Picture a phenylalanine on a surface loop, offering its flat, greasy ring to whatever comes near. It belongs to our target, an archaeal peptidase S26 domain-containing protein, and we approach it with a helical minibinder of 91 residues. Every structure here is computed, and every verdict rests on a prediction rather than a measured affinity.

Here is the target: MEKLHVTIRGTSMLPSLKDGQDIICTVYCGQEISVGQVVIFTHPFDNNITAAKRVKIVNDDKLFVEGDNPDPLSSDDSHNFGYIEISSVIAVAD

And here is the starting binder: QQQRRRRRRLYLRKFFRFLERQLRKHGADLEEYRRRVAEIERLDQQGASPQQMRQIIDQILDIVRRNIPGITDNLIENLRDNFNYILSILQ

Predicted structure:
């Protein structure tokens, strides 16, 4: 599996992942995505934005994603933009 | 039930503030949008059912569709599903 080094920006994944933290992800090539994994994906409202969030629900070809930060205002997630398409996923981390 | 109502109200606000930001980014007139959102918020606070709010959410999403270029049917459906998820008893 091809690997991708990703630098986390912002506070949405605190306390699990800190701003500036590097993580190693697996490039997404159609492998199964499970609840609890982190996905790197293209924002559904802006193709120029790449985001990292944790998978909360898997439903067929769609994912409900949420930041780990307990403050619901720490970032936009699926409560804002809805389920994301699995086709928008770039990489996955555990 | 009171904790679930507070959580639901928070997530409704988060959802509609996000959509307002998208509409503003694209220069939409927000008067009708804000009126419809206020109507949803009043009904939710009064304990109204999702059925009672269905027409209003459809009007809100129609405003979003008309004013934001490139919005797909699939994205609109995902937004509708999210609204219903927020209002659900959260299985």
């Amino acid at each position: 599996m091809e690997k991708l080094h990703v630098t986390i920006r912002g506070t949405s994944m605190l306390p699990s992942l800190k701003d500036g933290q590097d993580i190693i992800c697996t490039v997404y090539c159609g492998q199964e995505i499970s609840v609890g994994q982190v996905v790197i994906f293209t924002h559904p409202f802006d193709n120029n934005i790449t985001a990292a969030k944790r998978v909360k629900i898997v439903n067929d070809d769609k994912l409900f994603v949420e930041g780990d930060n307990p403050d619901p205002l720490s970032s936009d997630d699926s409560h804002n933009f809805g389920y994301i398409e699995i086709s928008s996923v770039i990489a996955v981390a555990d | 039930q009171q904790q679930r109502r507070r959580r639901r109200r928070l997530y409704l606000r988060k959802f509609f503030r996000f959509l307002e930001r998208q509409l503003r980014k694209h220069g939409a007139d927000l008067e009708e949008y804000r009126r419809r959102v206020a109507e949803i918020e009043r009904l939710d606070q009064q304990g109204a059912s999702p059925q009672q709010m269905r027409q209003i959410i459809d009007q809100i999403l129609d405003i979003v569709r008309r004013n934001i270029p490139g919005i797909t049917d699939n994205l609109i459906e995902n937004l509708r599903d999210n609204f219903n998820y927020i209002l659900s008893i959260l299985q």

That ring is the target's Phe45. The site also includes Pro72, the stretch from Asp76 to Tyr83, and the charged residues Lys62 and Glu85. The binder meets it mainly with helices 1 and 4. We compare each design with the best so far, which I'll call the baseline, and mutations always refer to the binder.

We begin with Leu75Phe, in helix 4, where the leucine rests against the target's Phe45. In this variant, the predicted interaction with the target is weakened. The new ring reaches Pro44 and Phe81 as well as Phe45, but the binder's Asn78 loses its hydrogen bonds to the target's Lys62 and Glu85. The added bulk probably disturbs that polar neighbor, and we keep the starting design.

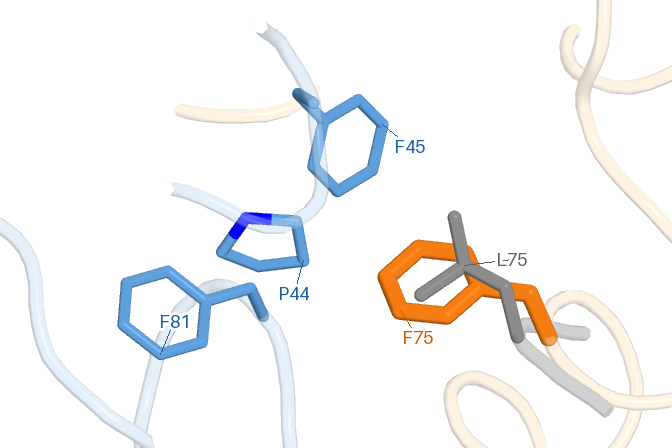
Leu75Phe beside the target's Pro44, Phe45 and Phe81, with the old side chain in gray, the new one in orange and target residues in blue. Dashes in these pictures mark polar contacts in a single prediction; only those that persist from model to model count as bonds in the text.

Now take Ile68Phe/Leu75Thr/Asn82Leu. Ile68, in a loop, only grazes the target's Phe45, while Leu75 leans on it. Asn82, in helix 4, hydrogen-bonds to the target backbone at Ser78 and His79 and touches Gly82. When these mutations enter the baseline, predicted binding improves, so we carry all three forward.

Phe68 now lies against Phe45, Thr75 meets Pro44, and Leu82 covers the target's His79, Asn80 and Gly82. The binder's Leu19 and Val64 also reach Phe45, although its Leu10 and Tyr11 lose their contacts. Fuller burial of the target's ring is a plausible explanation, but we cannot credit any single mutation.

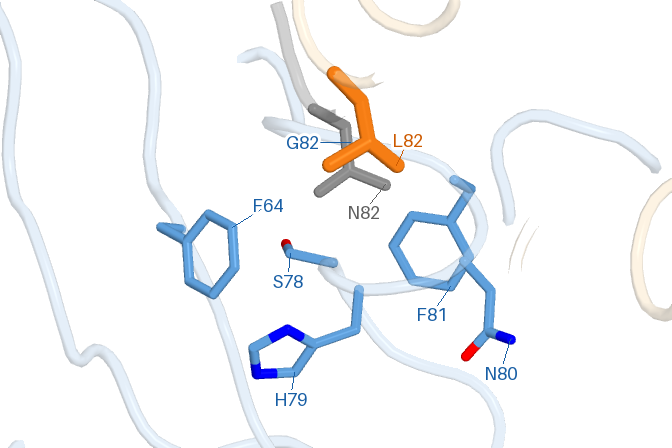
Asn82Leu with the target's Phe64 and residues Ser78 through Gly82.

Gln59Lys changes a helix 3 residue that has no lasting contact with the target. Set against the baseline, this variant is indistinguishable in predicted binding. The lysine makes no steady contact either, so its charge presumably has no partner to act on. We keep the glutamine.

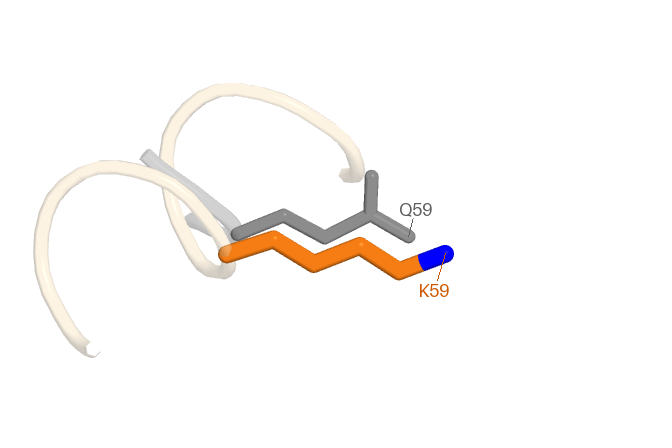
Gln59Lys, with no target residue near enough to be shown.

With Phe18Ile we move to helix 1, where the binder's ring sits among the target's Phe45, Asp76, Asn80 and Phe81. In terms of predicted binding, this is a large step backward from the baseline. Isoleucine touches Leu73, Asp76 and Asn80, but neither phenylalanine. The binder's Arg21 also loses its salt bridge to Asp76, and its Gln22 and Val64 come away from Phe45. A shorter, branched side chain apparently cannot span the space that the ring fills, so Phe18 stays.

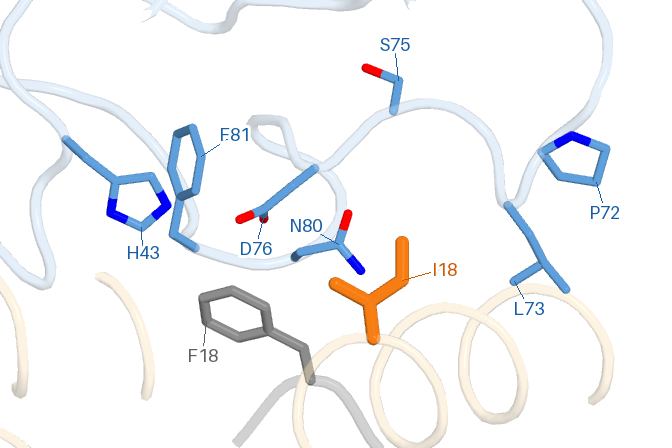
Phe18Ile among target residues including His43, Leu73, Asp76, Asn80 and Phe81.

Earlier in the same helix comes Leu10Phe, at a leucine with no steady target contact in the baseline. In this variant, the modelled interaction is strengthened. The ring reaches the target's Pro72 and Leu73, while the binder's Tyr11 regains His79 and its Lys14 hydrogen-bonds to Asn80. Aromatic rings sit well against proline, and this one probably steadies the edge of the interface. Phe10 joins the baseline.

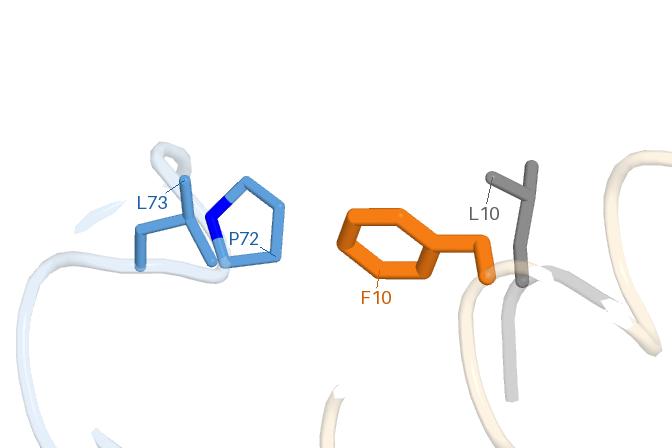
Leu10Phe next to the target's Pro72 and Leu73.

Consider Asn78Phe, in helix 4. The asparagine hydrogen-bonds to the target's Lys62 and Glu85 and to the backbone of Tyr83. When phenylalanine is introduced here, predicted binding is greatly weakened. The ring lies instead along the target's His79 through Gly82, and the binder shifts, with its Tyr11 and Lys14 both leaving His79. An amide can donate and accept hydrogen bonds, whereas this ring cannot replace them, which likely explains the loss. We retain Asn78.

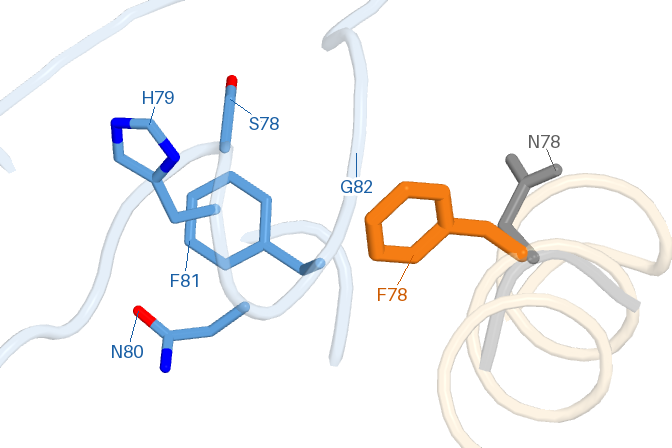
Asn78Phe with the target's Ser78 through Gly82, the earlier binder superimposed on the new pose.

Ile57Leu alters another helix 3 residue without a stable target contact. We set the variant against the baseline and find its computed binding about the same. Leucine also stays clear of the target, and exchanging similar side chains away from the interface seems to matter little. The baseline stands.

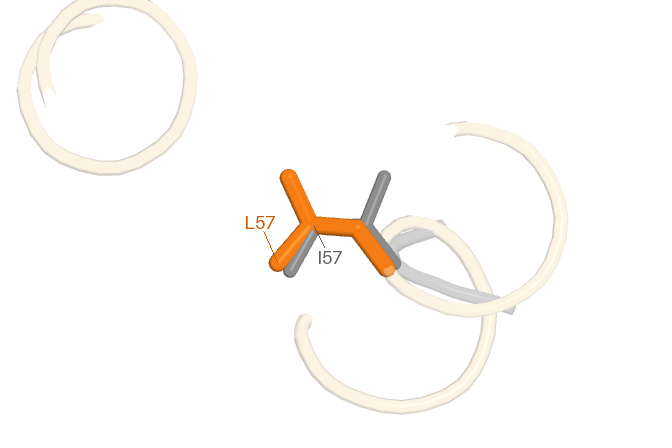
Ile57Leu, with no target residue within drawing range.

Val64Ile is also in helix 3, but this valine touches the target's Phe45. For predicted binding, the mutation is an improvement over the baseline, and we adopt it. Isoleucine keeps that contact, and the binder's Leu82 now reaches the target's Phe81 too. The one extra carbon may fill a small gap beside Phe45 while preserving valine's branched shape.

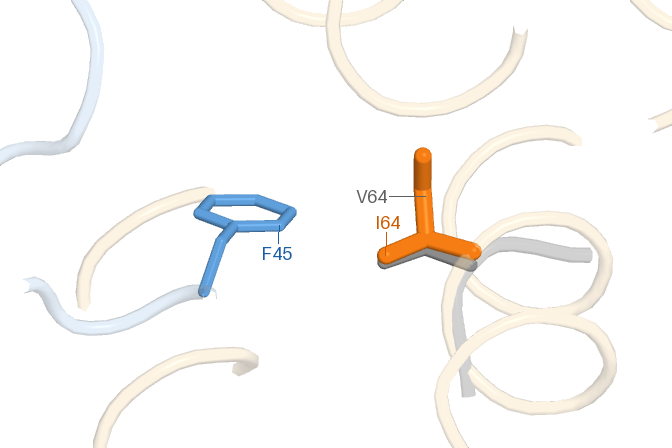
Val64Ile beside the target's Phe45.

Leu82Asn restores the starting residue where leucine now covers the target's His79 through Gly82. In this variant, the predicted interaction is preserved. Asparagine touches Gly82 and hydrogen-bonds to the backbone of His79, so a polar contact seems able to substitute for the broader packing. This hints that the earlier triple mutation owes more to its other changes, though the background now differs. Leu82 remains.

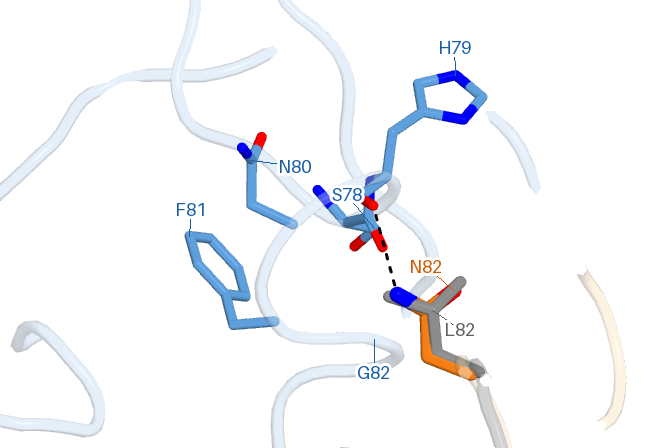
Leu82Asn alongside the target's Ser78 through Gly82.

Next is Phe18Gln/Ile64Arg/Asn74Asp. Phe18 contacts the target's His43, Phe45, Asp76, Asn80 and Phe81, Ile64 touches Phe45, and Asn74, in helix 4, lies against Glu85. With these mutations in the baseline, predicted binding is far weaker. No reliable placement of the binder emerges, so we have no new contacts to read. Polar groups replace hydrophobic ones around Phe45, and a negative charge is introduced near Glu85. Any of these could hurt, and we take none forward.

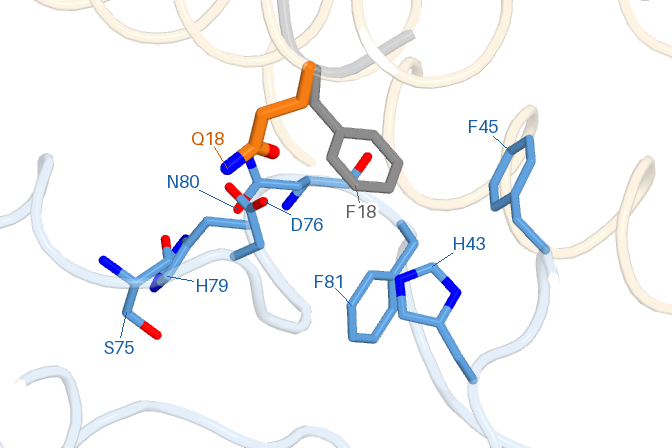
Phe18Gln, with the variant overlaid on the earlier pose, near target residues including His43, Phe45, Asp76, Asn80 and Phe81.

Leu19Phe changes a helix 1 leucine that contacts the target's Phe45. Against the baseline, the variant is predicted to bind much less well. The new ring still touches Phe45, and the binder's Thr75 now does too, but its Gln22 and Ile64 lose that contact and its Asn74 leaves Glu85. I read this as crowding, with one larger residue displacing its neighbors. We keep Leu19.

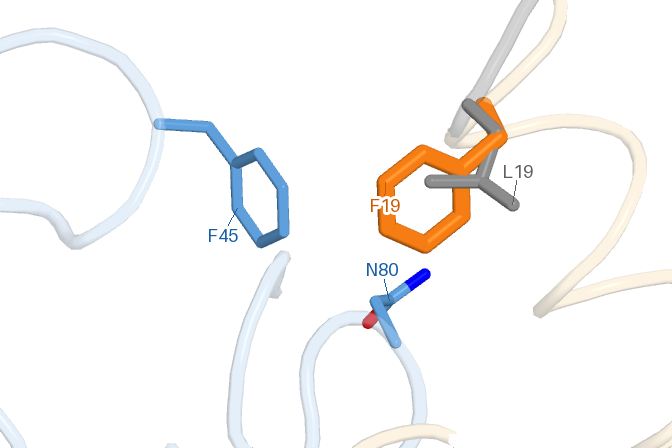
Leu19Phe with the target's Phe45 and Asn80.

We return to helix 3 for Ile64Phe, where isoleucine sits against the target's Phe45. In terms of computed binding, this is a major setback. Phe64 and Thr75 of the binder both touch Phe45, but Leu19 loses it, and Leu82 loses the target's Phe81. A space that accommodates isoleucine appears too tight for a ring, so the baseline is unchanged.

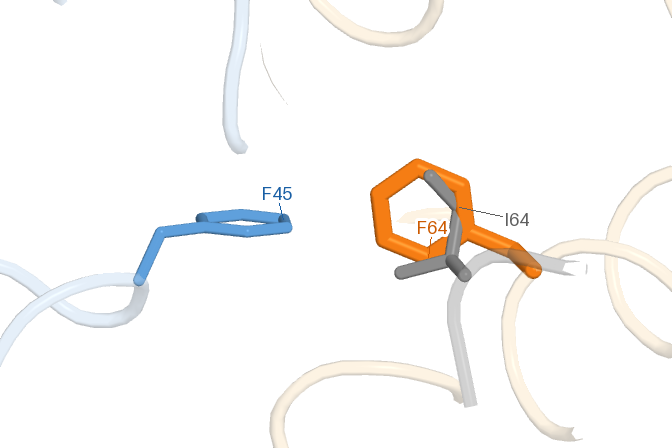
Ile64Phe next to the target's Phe45.

Ile64Tyr replaces that same isoleucine beside the target's Phe45. In this variant, the predicted interaction is sharply weakened. Tyrosine touches Phe45 and brings the same contact changes as phenylalanine, with the binder's Phe68 also losing Phe45. The hydroxyl finds no hydrogen bond with the target, and bulk again looks like the problem. Ile64 stays.

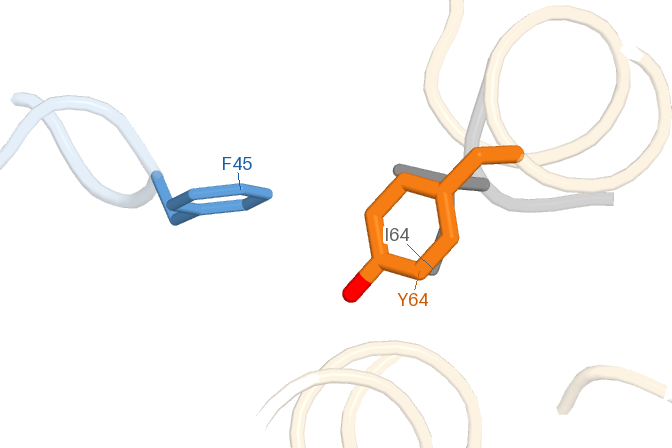
Ile64Tyr beside the target's Phe45.

Now for Leu79Glu, at a helix 4 leucine that contacts both Phe45 and Phe81 of the target. When it is introduced into the baseline, expected binding falls steeply, and the binder can no longer be positioned with confidence. Burying a carboxylate against aromatic rings would strip away its water without supplying a partner, which is the likely cost. We leave the leucine in place.

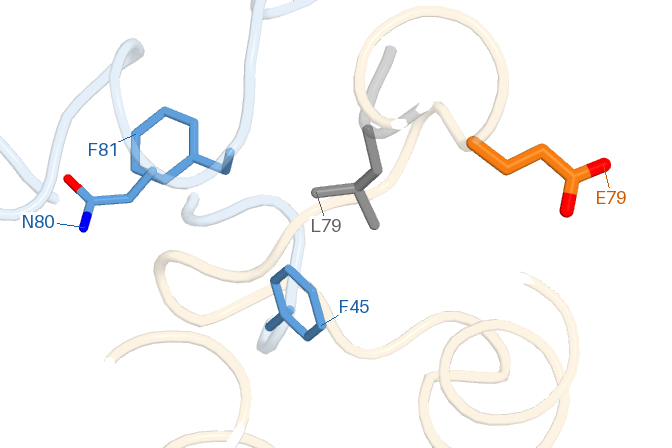
Leu79Glu, with the variant superimposed on the earlier pose, near the target's Phe45, Asn80 and Phe81.

In Phe15Glu/Phe68Tyr/Thr75Val, the original Phe15, in helix 1, just brushes the target's His79 and Asn80. Phe68 rests on Phe45, and Thr75 has only slight contact with Pro44. Set against the baseline, the variant proves far inferior in predicted binding, and we set it aside.

Locally, things look reasonable: Glu15 touches Asn80, Tyr68 adds a hydrogen bond to the Phe45 backbone, and Val75 meets Pro44 and Phe45. Yet the binder's Tyr11 and Lys14 lose His79, and Lys14 loses its bond to the target's Ser75 backbone. The charge at position 15 might unsettle helix 1, but this design cannot separate the three effects.

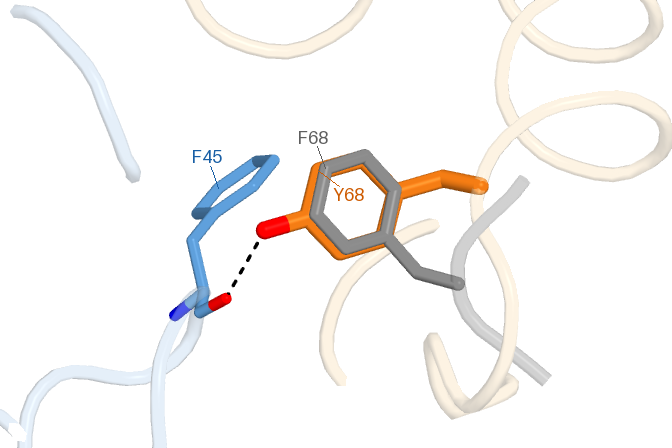
Phe68Tyr with the target's Phe45.

Ile57Leu/Gln59Ile/Asn74Ser combines two helix 3 positions lacking steady target contacts with the asparagine beside the target's Glu85. In predicted binding, it is neither a gain nor a loss relative to the baseline. Leu57 and Ile59 remain off the interface, while Ser74 keeps the Glu85 contact and adds a hydrogen bond. Such a bond may gain little in competition with water, and we keep the baseline.

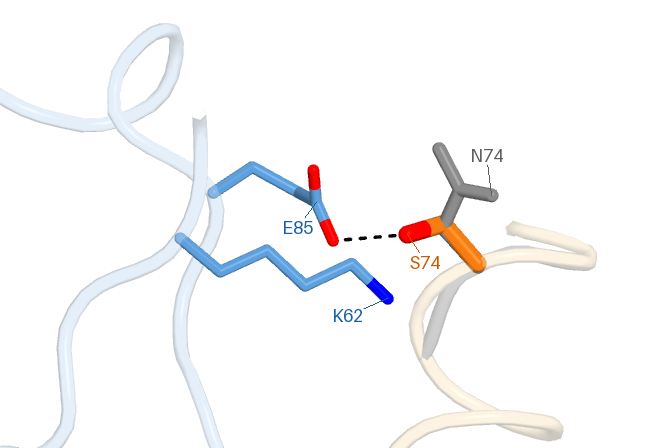
Asn74Ser near the target's Lys62 and Glu85.

That leaves Leu10Phe/Val64Ile/Ile68Phe/Leu75Thr/Asn82Leu as our best design, with a confidently modelled interface and predicted binding far better than at the start.

Its sequence is: QQQRRRRRRFYLRKFFRFLERQLRKHGADLEEYRRRVAEIERLDQQGASPQQMRQIIDQILDIIRRNFPGITDNTIENLRDLFNYILSILQ

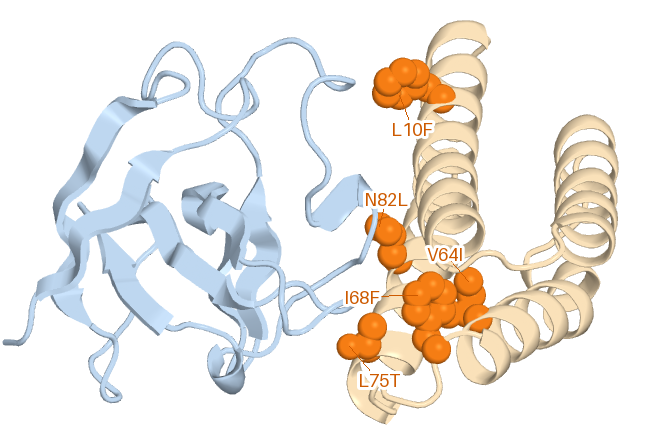
The whole final complex, with the target in pale blue, the binder in pale orange and the side chains that differ from the start as orange spheres.

So what does this target want? The predictions favor a closely fitted, largely hydrophobic collar around its Phe45. On the binder, that means an aromatic ring at 18 and leucine at 79, both also reaching the target's Phe81, with leucine at 19 and isoleucine at 64. Phe68 and the small Thr75 accompany them, though their benefit appears only as part of a group.

Around that center, the predictions favor phenylalanine at binder position 10, against the target's Pro72 and Leu73, and asparagine at 78, bonding to Lys62, Glu85 and the Tyr83 backbone. The binder's Lys14 and Arg21 add polar contacts, but are never themselves mutated. Position 82 accepts leucine or asparagine, 74 appears to tolerate serine, and the changes tried at 57 and 59 make little difference.

The predictions argue against rings at binder positions 19, 64, 75 and 78, against shrinking Phe18, and against burying a charge beside the target's phenylalanines. They favor filling the space around Phe45 only as far as the neighboring residues can keep their own contacts.